Engineer: The target is thioredoxin from Mycoplasmatota: MFEKMLWKDAEKFLASNKNKLIFLEFTTEWCGDCKMMKPVVDSVASEYKDNNNISFINVDAEEAKLFRNPDTKWKVLKVPTILLIKNEEILEKGYEYIPAPVLKSWIEKSLH

The starting nanobody, numbered sequentially, is: QVQLQESGGGTVQPGGSLKLSCSAAPEILKNVDLIGWFRQAPGQEREFVAGIPWKEDSTYYADSVKGRFTISRDNAMNAVYLQMNSVKAEDTAVYYCAAFSYLTRREDGPGENYWGQGTQVTVSS

Structure prediction before any mutation:
């Protein structure tokens, strides 16, 4: 299940959980593509709800001051932005619509 | 210049069938990860219906249409099709062909996404 975090809390979570796979989604409240993508990401998160080696985190990109800011490593240039992170390193990244089987493939590759 | 063009919309009875077509301009297909169909009913958000990668044989469907709709492509004709069978009233919507490049390729973000103008499908008894 996704946990909604303020960006400062998410940053602390990443720093404190370096060996854990983190599925990080940046969204905004006005984002139509985010609403379209929500059932896809919720379905993926549900499949891993009992797996303690992965966490699902949602951050508001405007609250974070990251939306369309190219001067960060996150480069949240469109919403939604989906990232897979381990050891504070970005393993996979995609924008807007990504099919559930693609997301699951990314997760399985990174869990093993 | 038209990048994606839908056709085949119209009125169909519940339980009936309809086939939608999407013609894609060849210049956009080089960078497309997924091409497919979305729909939007009045007062609702646009939702994914079905998608097919341009260079793979896998297919993706929304749960609401699995078993009833079939997506296919014809690479020689630069076309994608949606066969709609056993249609229901809730399938009434404007159907959009869309092409997506969701992968990050450089620091300037993904490639261009494309949307057709839409074709109306109305399911009425």

Analyst: Every structure and binding change here is a computational prediction, not an observation.

Engineer: Is the variant with T104S and R105K in CDR3 likely to gain or lose affinity?

Analyst: Likely to gain, so it becomes the parent. The starting design has no reliable placement, whereas this one settles with S104 against the target's K93 and Y95. K105 makes no lasting contact, but the edits' effects cannot be separated.

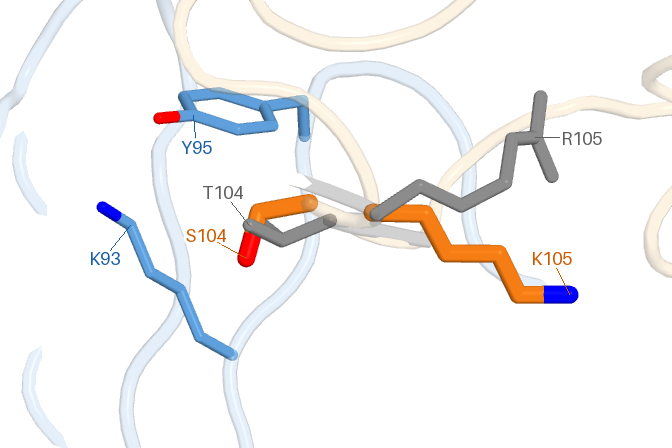
T104S and R105K near target K93 and Y95, with old side chains gray, new ones orange and target residues blue. Here and below, any dashes link polar atoms that lie close in one sampled model; the description keeps to bonds found in a majority of the models.

Engineer: Would Y60T in CDR2, with E107D and N113L in CDR3, be a step backward?

Analyst: Yes, predicted binding worsens sharply, and the pose becomes uncertain. The parent's Y60 rests on target P101 and V102, while its E107 only grazes target L77 and its N113 has no steady partner. Losing the ring is a plausible cause, though not isolated.

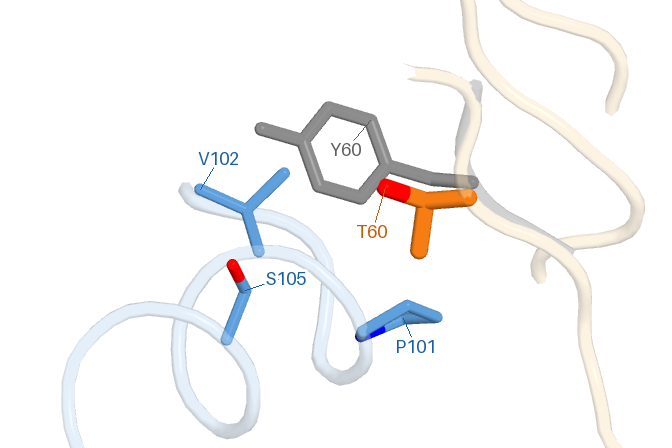
Y60T laid onto the parent's pose, near target P101, V102 and S105.

Engineer: Which way does Y102L in CDR3 shift affinity?

Analyst: Downward, steeply, in the prediction, with no dependable pose left. The parent's Y102 lies against target I98, V102 and W106 and hydrogen-bonds backbone to backbone with target Y95. Leucine is hydrophobic too, so this patch seems to need a broad aromatic ring.

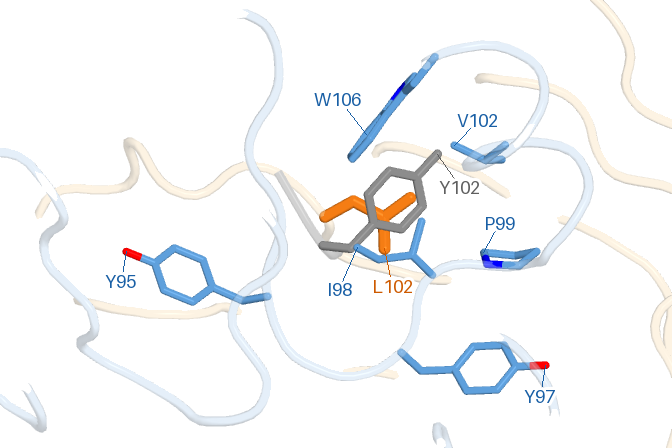
Y102L laid onto the parent's pose, near target Y95, I98, V102 and W106.

Engineer: Assess Y60S, F100L and Y102K together: gain or loss?

Analyst: Likely a large loss, and the model cannot place the binder. Three rings go at once: Y60 from target P101 and V102, CDR3's F100 from target Y97, and Y102 from its hydrophobic patch, where lysine's charge is probably unwelcome.

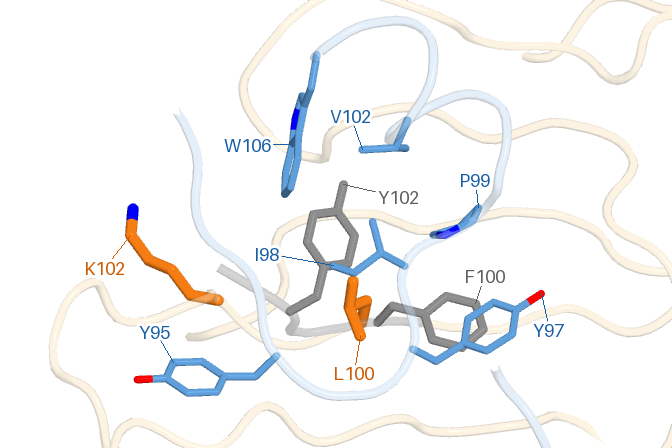
Y102K and F100L laid onto the parent's pose, near target Y97, I98, V102 and W106.

Engineer: Would L34F in CDR1, with Y102W and E107P, set the binder back?

Analyst: No, it is a predicted step forward and the new parent. F34 keeps leucine's contact with target P99, and P107 has no steady partner. W102 covers target I98, V102 and W106, adds P99, and hydrogen-bonds to the backbone of Y97 instead of Y95. Its larger ring may fill the patch better.

The pose also shifts. In the binder's framework, F38 meets target M36 and E45 forms a salt bridge with target K35. Binder F48 leaves target P99 and P101, and Y60 leaves target V102.

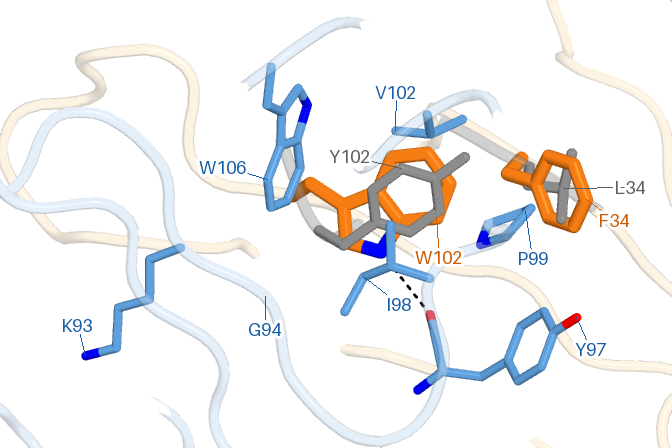
Y102W and L34F, with the old binder laid onto the new pose, near target Y97, I98, P99, V102 and W106.

Engineer: Predict the direction in which L103V in CDR3 shifts affinity.

Analyst: Upward; affinity likely rises, and the edit is kept. Valine gives up leucine's contact with target E92 but still lies against K93 and pairs with its backbone. Beta-branched residues favor extended backbones, which may suit pairing with this target strand.

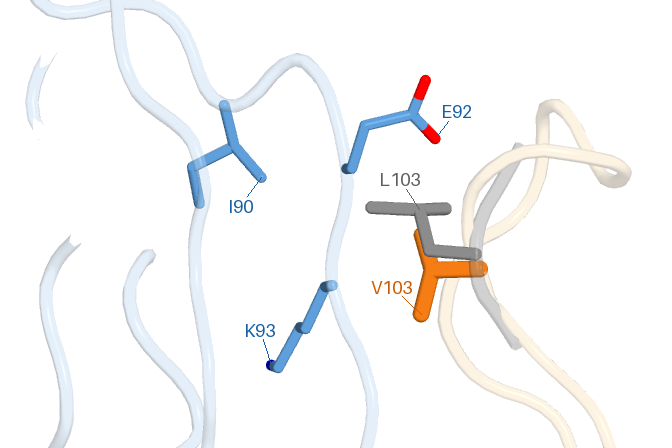
L103V near target I90, E92 and K93.

Engineer: Are W102I, V103Q and S104W likely to gain or lose affinity?

Analyst: Likely to lose a great deal. Of tryptophan's partners, I102 retains only target W106, and Q103 loses the pairing with target K93. W104 spreads over target I90 through K93, where serine only brushed L91 and E92, and binder E112 gains a salt bridge to target K78. These apparently cannot compensate, especially as binder R46, P110 and W115 lose their links to target D33, K93 and E96, respectively.

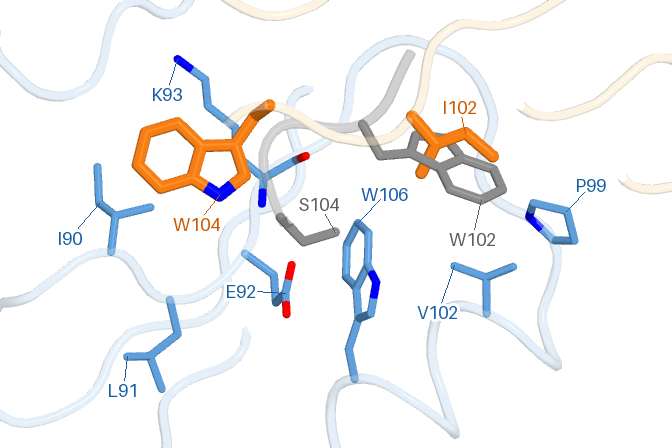
W102I and S104W near target I90, L91, E92, K93, V102 and W106.

Engineer: Would F34I, Y60D and P110S be a step backward?

Analyst: Yes, a long one by prediction. I34 only skims target P99, D60 leaves target P99 and P101 to graze Y97, and S110 in CDR3 loses target K93 and most of its contact with Y95. Aromatic rings stack well on prolines, so removing two probably hurts.

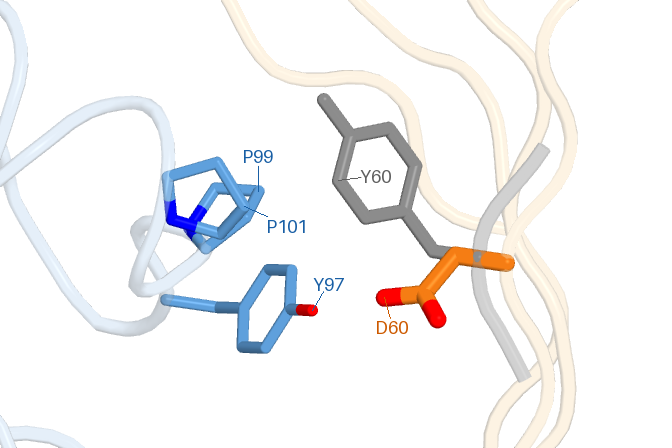
Y60D near target Y97, P99 and P101.

Engineer: Where do V103F, P110R and N113K send affinity?

Analyst: Far downward, the model predicts, leaving no trustworthy pose. In the parent, V103 pairs with target K93, P110 rests against K93 and Y95, and N113 hydrogen-bonds to E96 and the Y95 backbone. Bulkier replacements may crowd these sites, and the new positive charges may repel nearby target lysines.

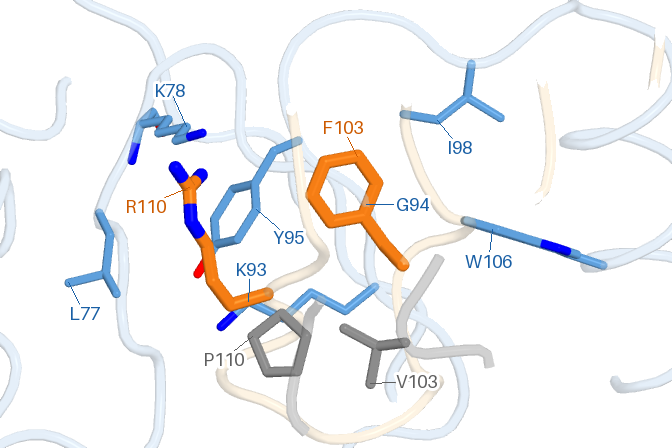
V103F and P110R laid onto the parent's pose, near target K78, K93 and Y95.

Engineer: Assess the CDR3 variant R106A, E112F and N113S.

Analyst: Likely to gain affinity, and it becomes the parent. Binder position 106 has no steady contact either way, and F112 brushes target Y95, where glutamate had no partner. S113 keeps a hydrogen bond to target E96 and trades the Y95 bond for bonds to K78. A small polar residue seems to fit here, though the three edits share the credit.

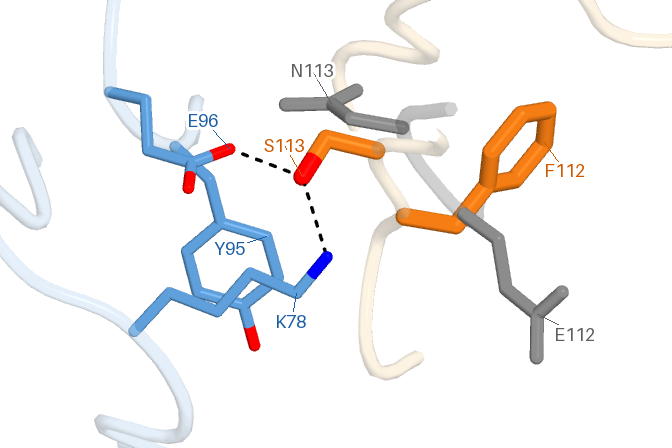
N113S and E112F near target K78, Y95 and E96.

Engineer: Would F112R be a step backward?

Analyst: Yes, predicted binding worsens greatly. The light touch on target Y95 disappears, and framework W115 loses its hydrogen bond and packing with target E96, although binder W102 regains its bond to the target's Y97 backbone. A positive charge near target K78 may unsettle this end of the loop.

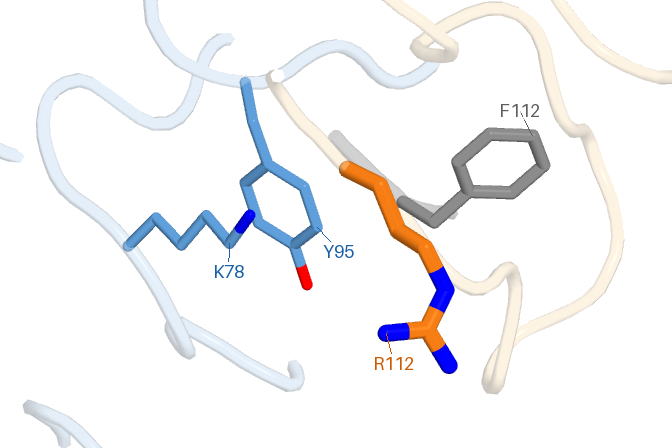
F112R near target K78 and Y95.

Engineer: Which way does G109S in CDR3 move affinity?

Analyst: Upward, by prediction, so it is carried forward. Neither residue holds a contact with the target, but binder K105 gains a backbone hydrogen bond with target L91, extending the strand pairing. Serine is less flexible than glycine and may steady the loop.

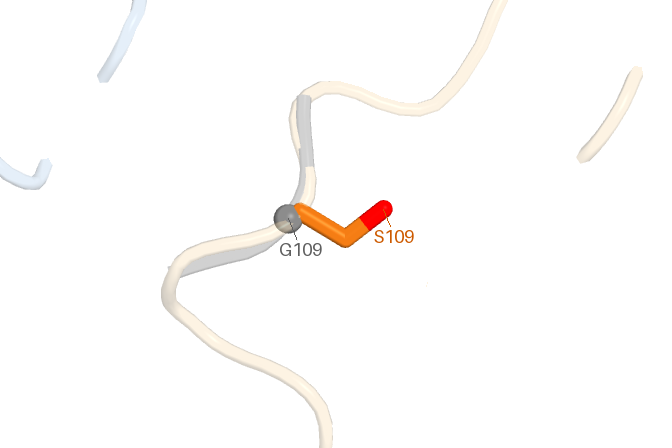
G109S, with no target residue close enough to draw.

Engineer: Is the variant with F34L, S104Q and S113A likely to gain or lose?

Analyst: Likely to lose heavily. L34 keeps target P99 but loses Y97. Q104 merely leans on target E92, where serine now makes a hydrogen bond. A113 keeps its backbone bond to target K78 but has no hydroxyl for K78 and E96. Binder K105 also unpairs from target L91. Any of these could contribute.

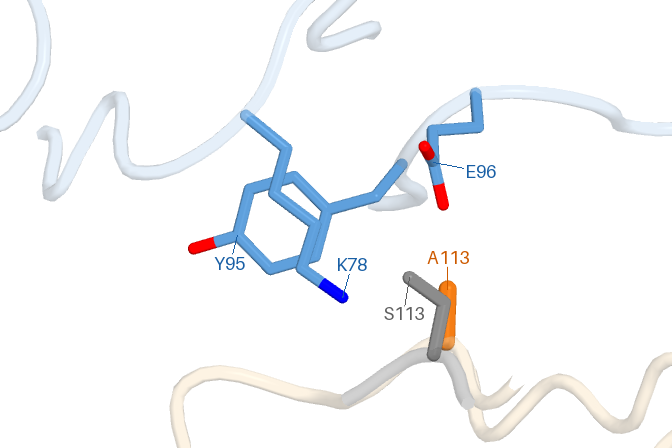
S113A near target K78, Y95 and E96.

Engineer: Would I28V in CDR1 set things back?

Analyst: No, the prediction is more like standing still, and the parent stays. Neither side chain engages the target, so one fewer carbon seems to matter little.

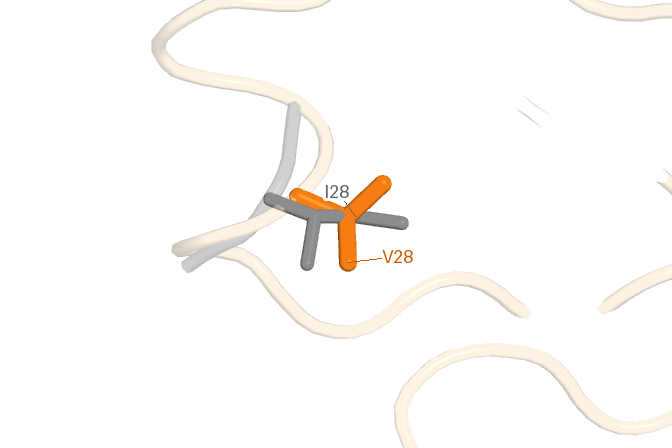
I28V, with no target residue close enough to draw.

Engineer: Predict the direction for S104Y, G111A and S113L.

Analyst: Downward; affinity likely drops sharply, and the placement becomes unreliable. The parent's serines hydrogen-bond to target E92, K78 and E96, while its G111 skims target Y95. Larger residues probably disrupt these close polar contacts.

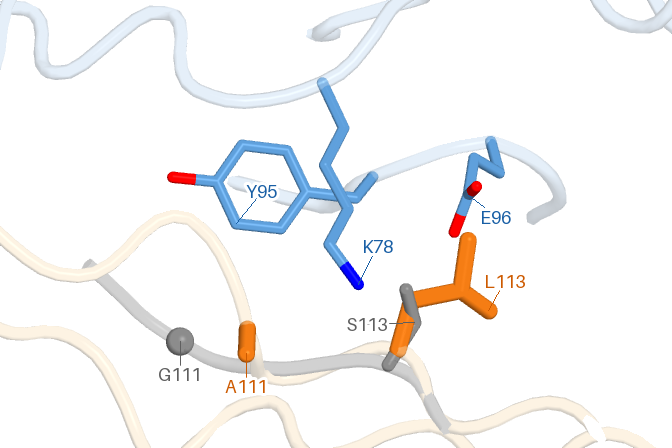
S113L and G111A laid onto the parent's pose, near target K78, Y95 and E96.

Engineer: Is P107E likely to gain or lose affinity?

Analyst: Likely neither; affinity probably holds, and the parent is retained. Neither residue has a steady partner. Binder K105 gains a salt bridge with target E89 and contact with L91, while binder P110 loses its backbone bond to target Y95. These changes may cancel.

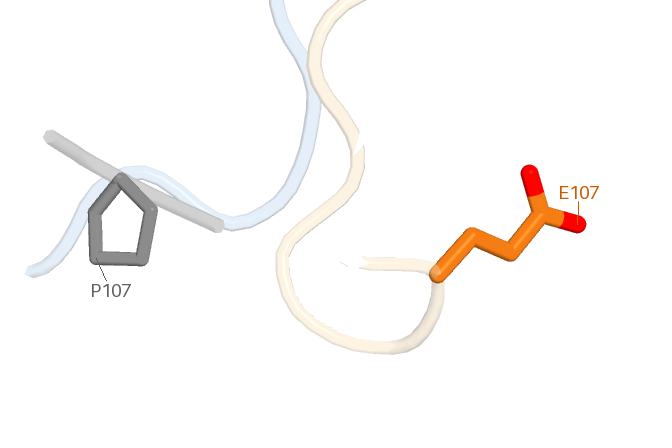
P107E, with the old binder laid onto the new pose and no target residue close enough to draw.

Engineer: Would W102L be a step backward?

Analyst: Yes, a large predicted one, with no convincing pose. Tryptophan spans target I98, P99, V102 and W106. As with Y102L, leucine seems too small to replace the ring.

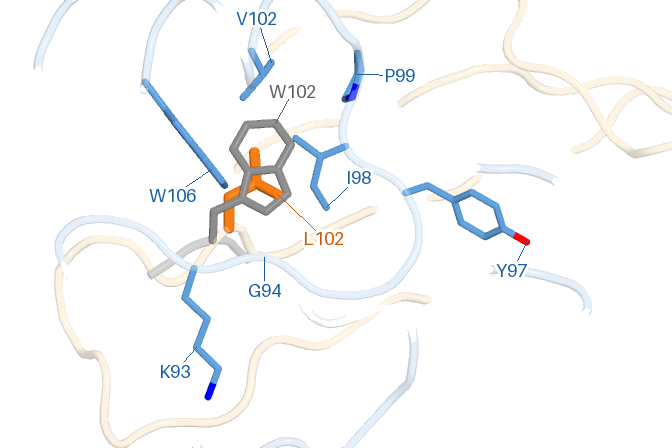
W102L near target I98, P99, V102 and W106.

Engineer: Which way do F34W, Y60V and S104R shift affinity?

Analyst: Downward; it likely falls a long way. W34 retains target Y97 and P99, and binder W102 adds target G94. But V60 scarcely reaches target P99 and P101, R104 loses the hydrogen bond to target E92 despite its complementary charge, and binder K105 unpairs from target L91. Those losses seem likelier causes than F34W.

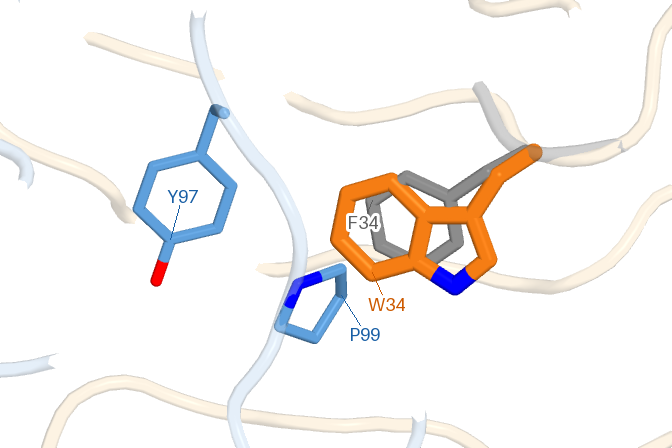
F34W near target Y97 and P99.

Engineer: Assess D108L, P110S and F112P in CDR3.

Analyst: Likely a severe loss of affinity, with the pose in doubt. The parent's D108 has no steady partner, its P110 rests on target K75 and hydrogen-bonds through its backbone to Y95, and its F112 grazes Y95. Removing one proline and adding another may reshape the loop.

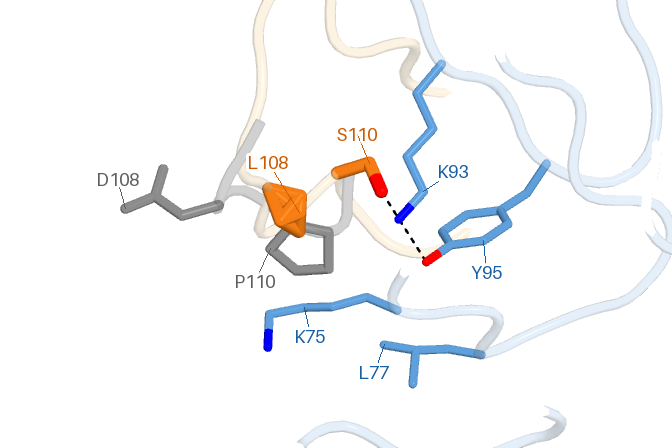
P110S and D108L near target K75, L77, K93 and Y95.

Engineer: Which design is best overall?

Analyst: The parent established by G109S, which is predicted to bind far better than the start, with a confident interface. It carries L34F, Y102W, L103V, T104S, R105K, R106A, E107P, G109S, E112F and N113S.

Its sequence is: QVQLQESGGGTVQPGGSLKLSCSAAPEILKNVDFIGWFRQAPGQEREFVAGIPWKEDSTYYADSVKGRFTISRDNAMNAVYLQMNSVKAEDTAVYYCAAFSWVSKAPDSPGFSYWGQGTQVTVSS

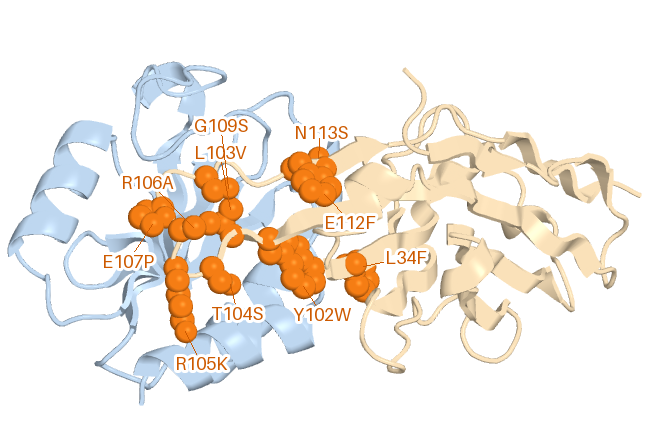
The final complex, with the target pale blue, the binder pale orange and side chains that differ from the start as orange spheres.

Engineer: What does this target want from a binder?

Analyst: The predictions favor a large aromatic at binder position 102, covering target I98, P99, V102 and W106. Around it, binder F34, F38, F48, Y60 and F100 set rings against target Y97, P99 and P101.

They also favor backbone pairing from binder 103 and 105 to target K93 and L91, with valine at 103. Small hydroxyl side chains suit binder 104 and 113, reaching target E92, K78 and E96. Binder P110 meets target K75 and Y95, and S109 seems to help indirectly. In the framework, E45 and R46 pair with target K35 and D33, and W115 holds target E96.

The clearest things to avoid are leucine at binder 102 and arginine at 112. Losing Y60 or P110, or adding bulk at 103, 104 or 113, also looks unfavorable, though that evidence comes from combined edits. Binder positions 28 and 107 tolerate the single edits tried.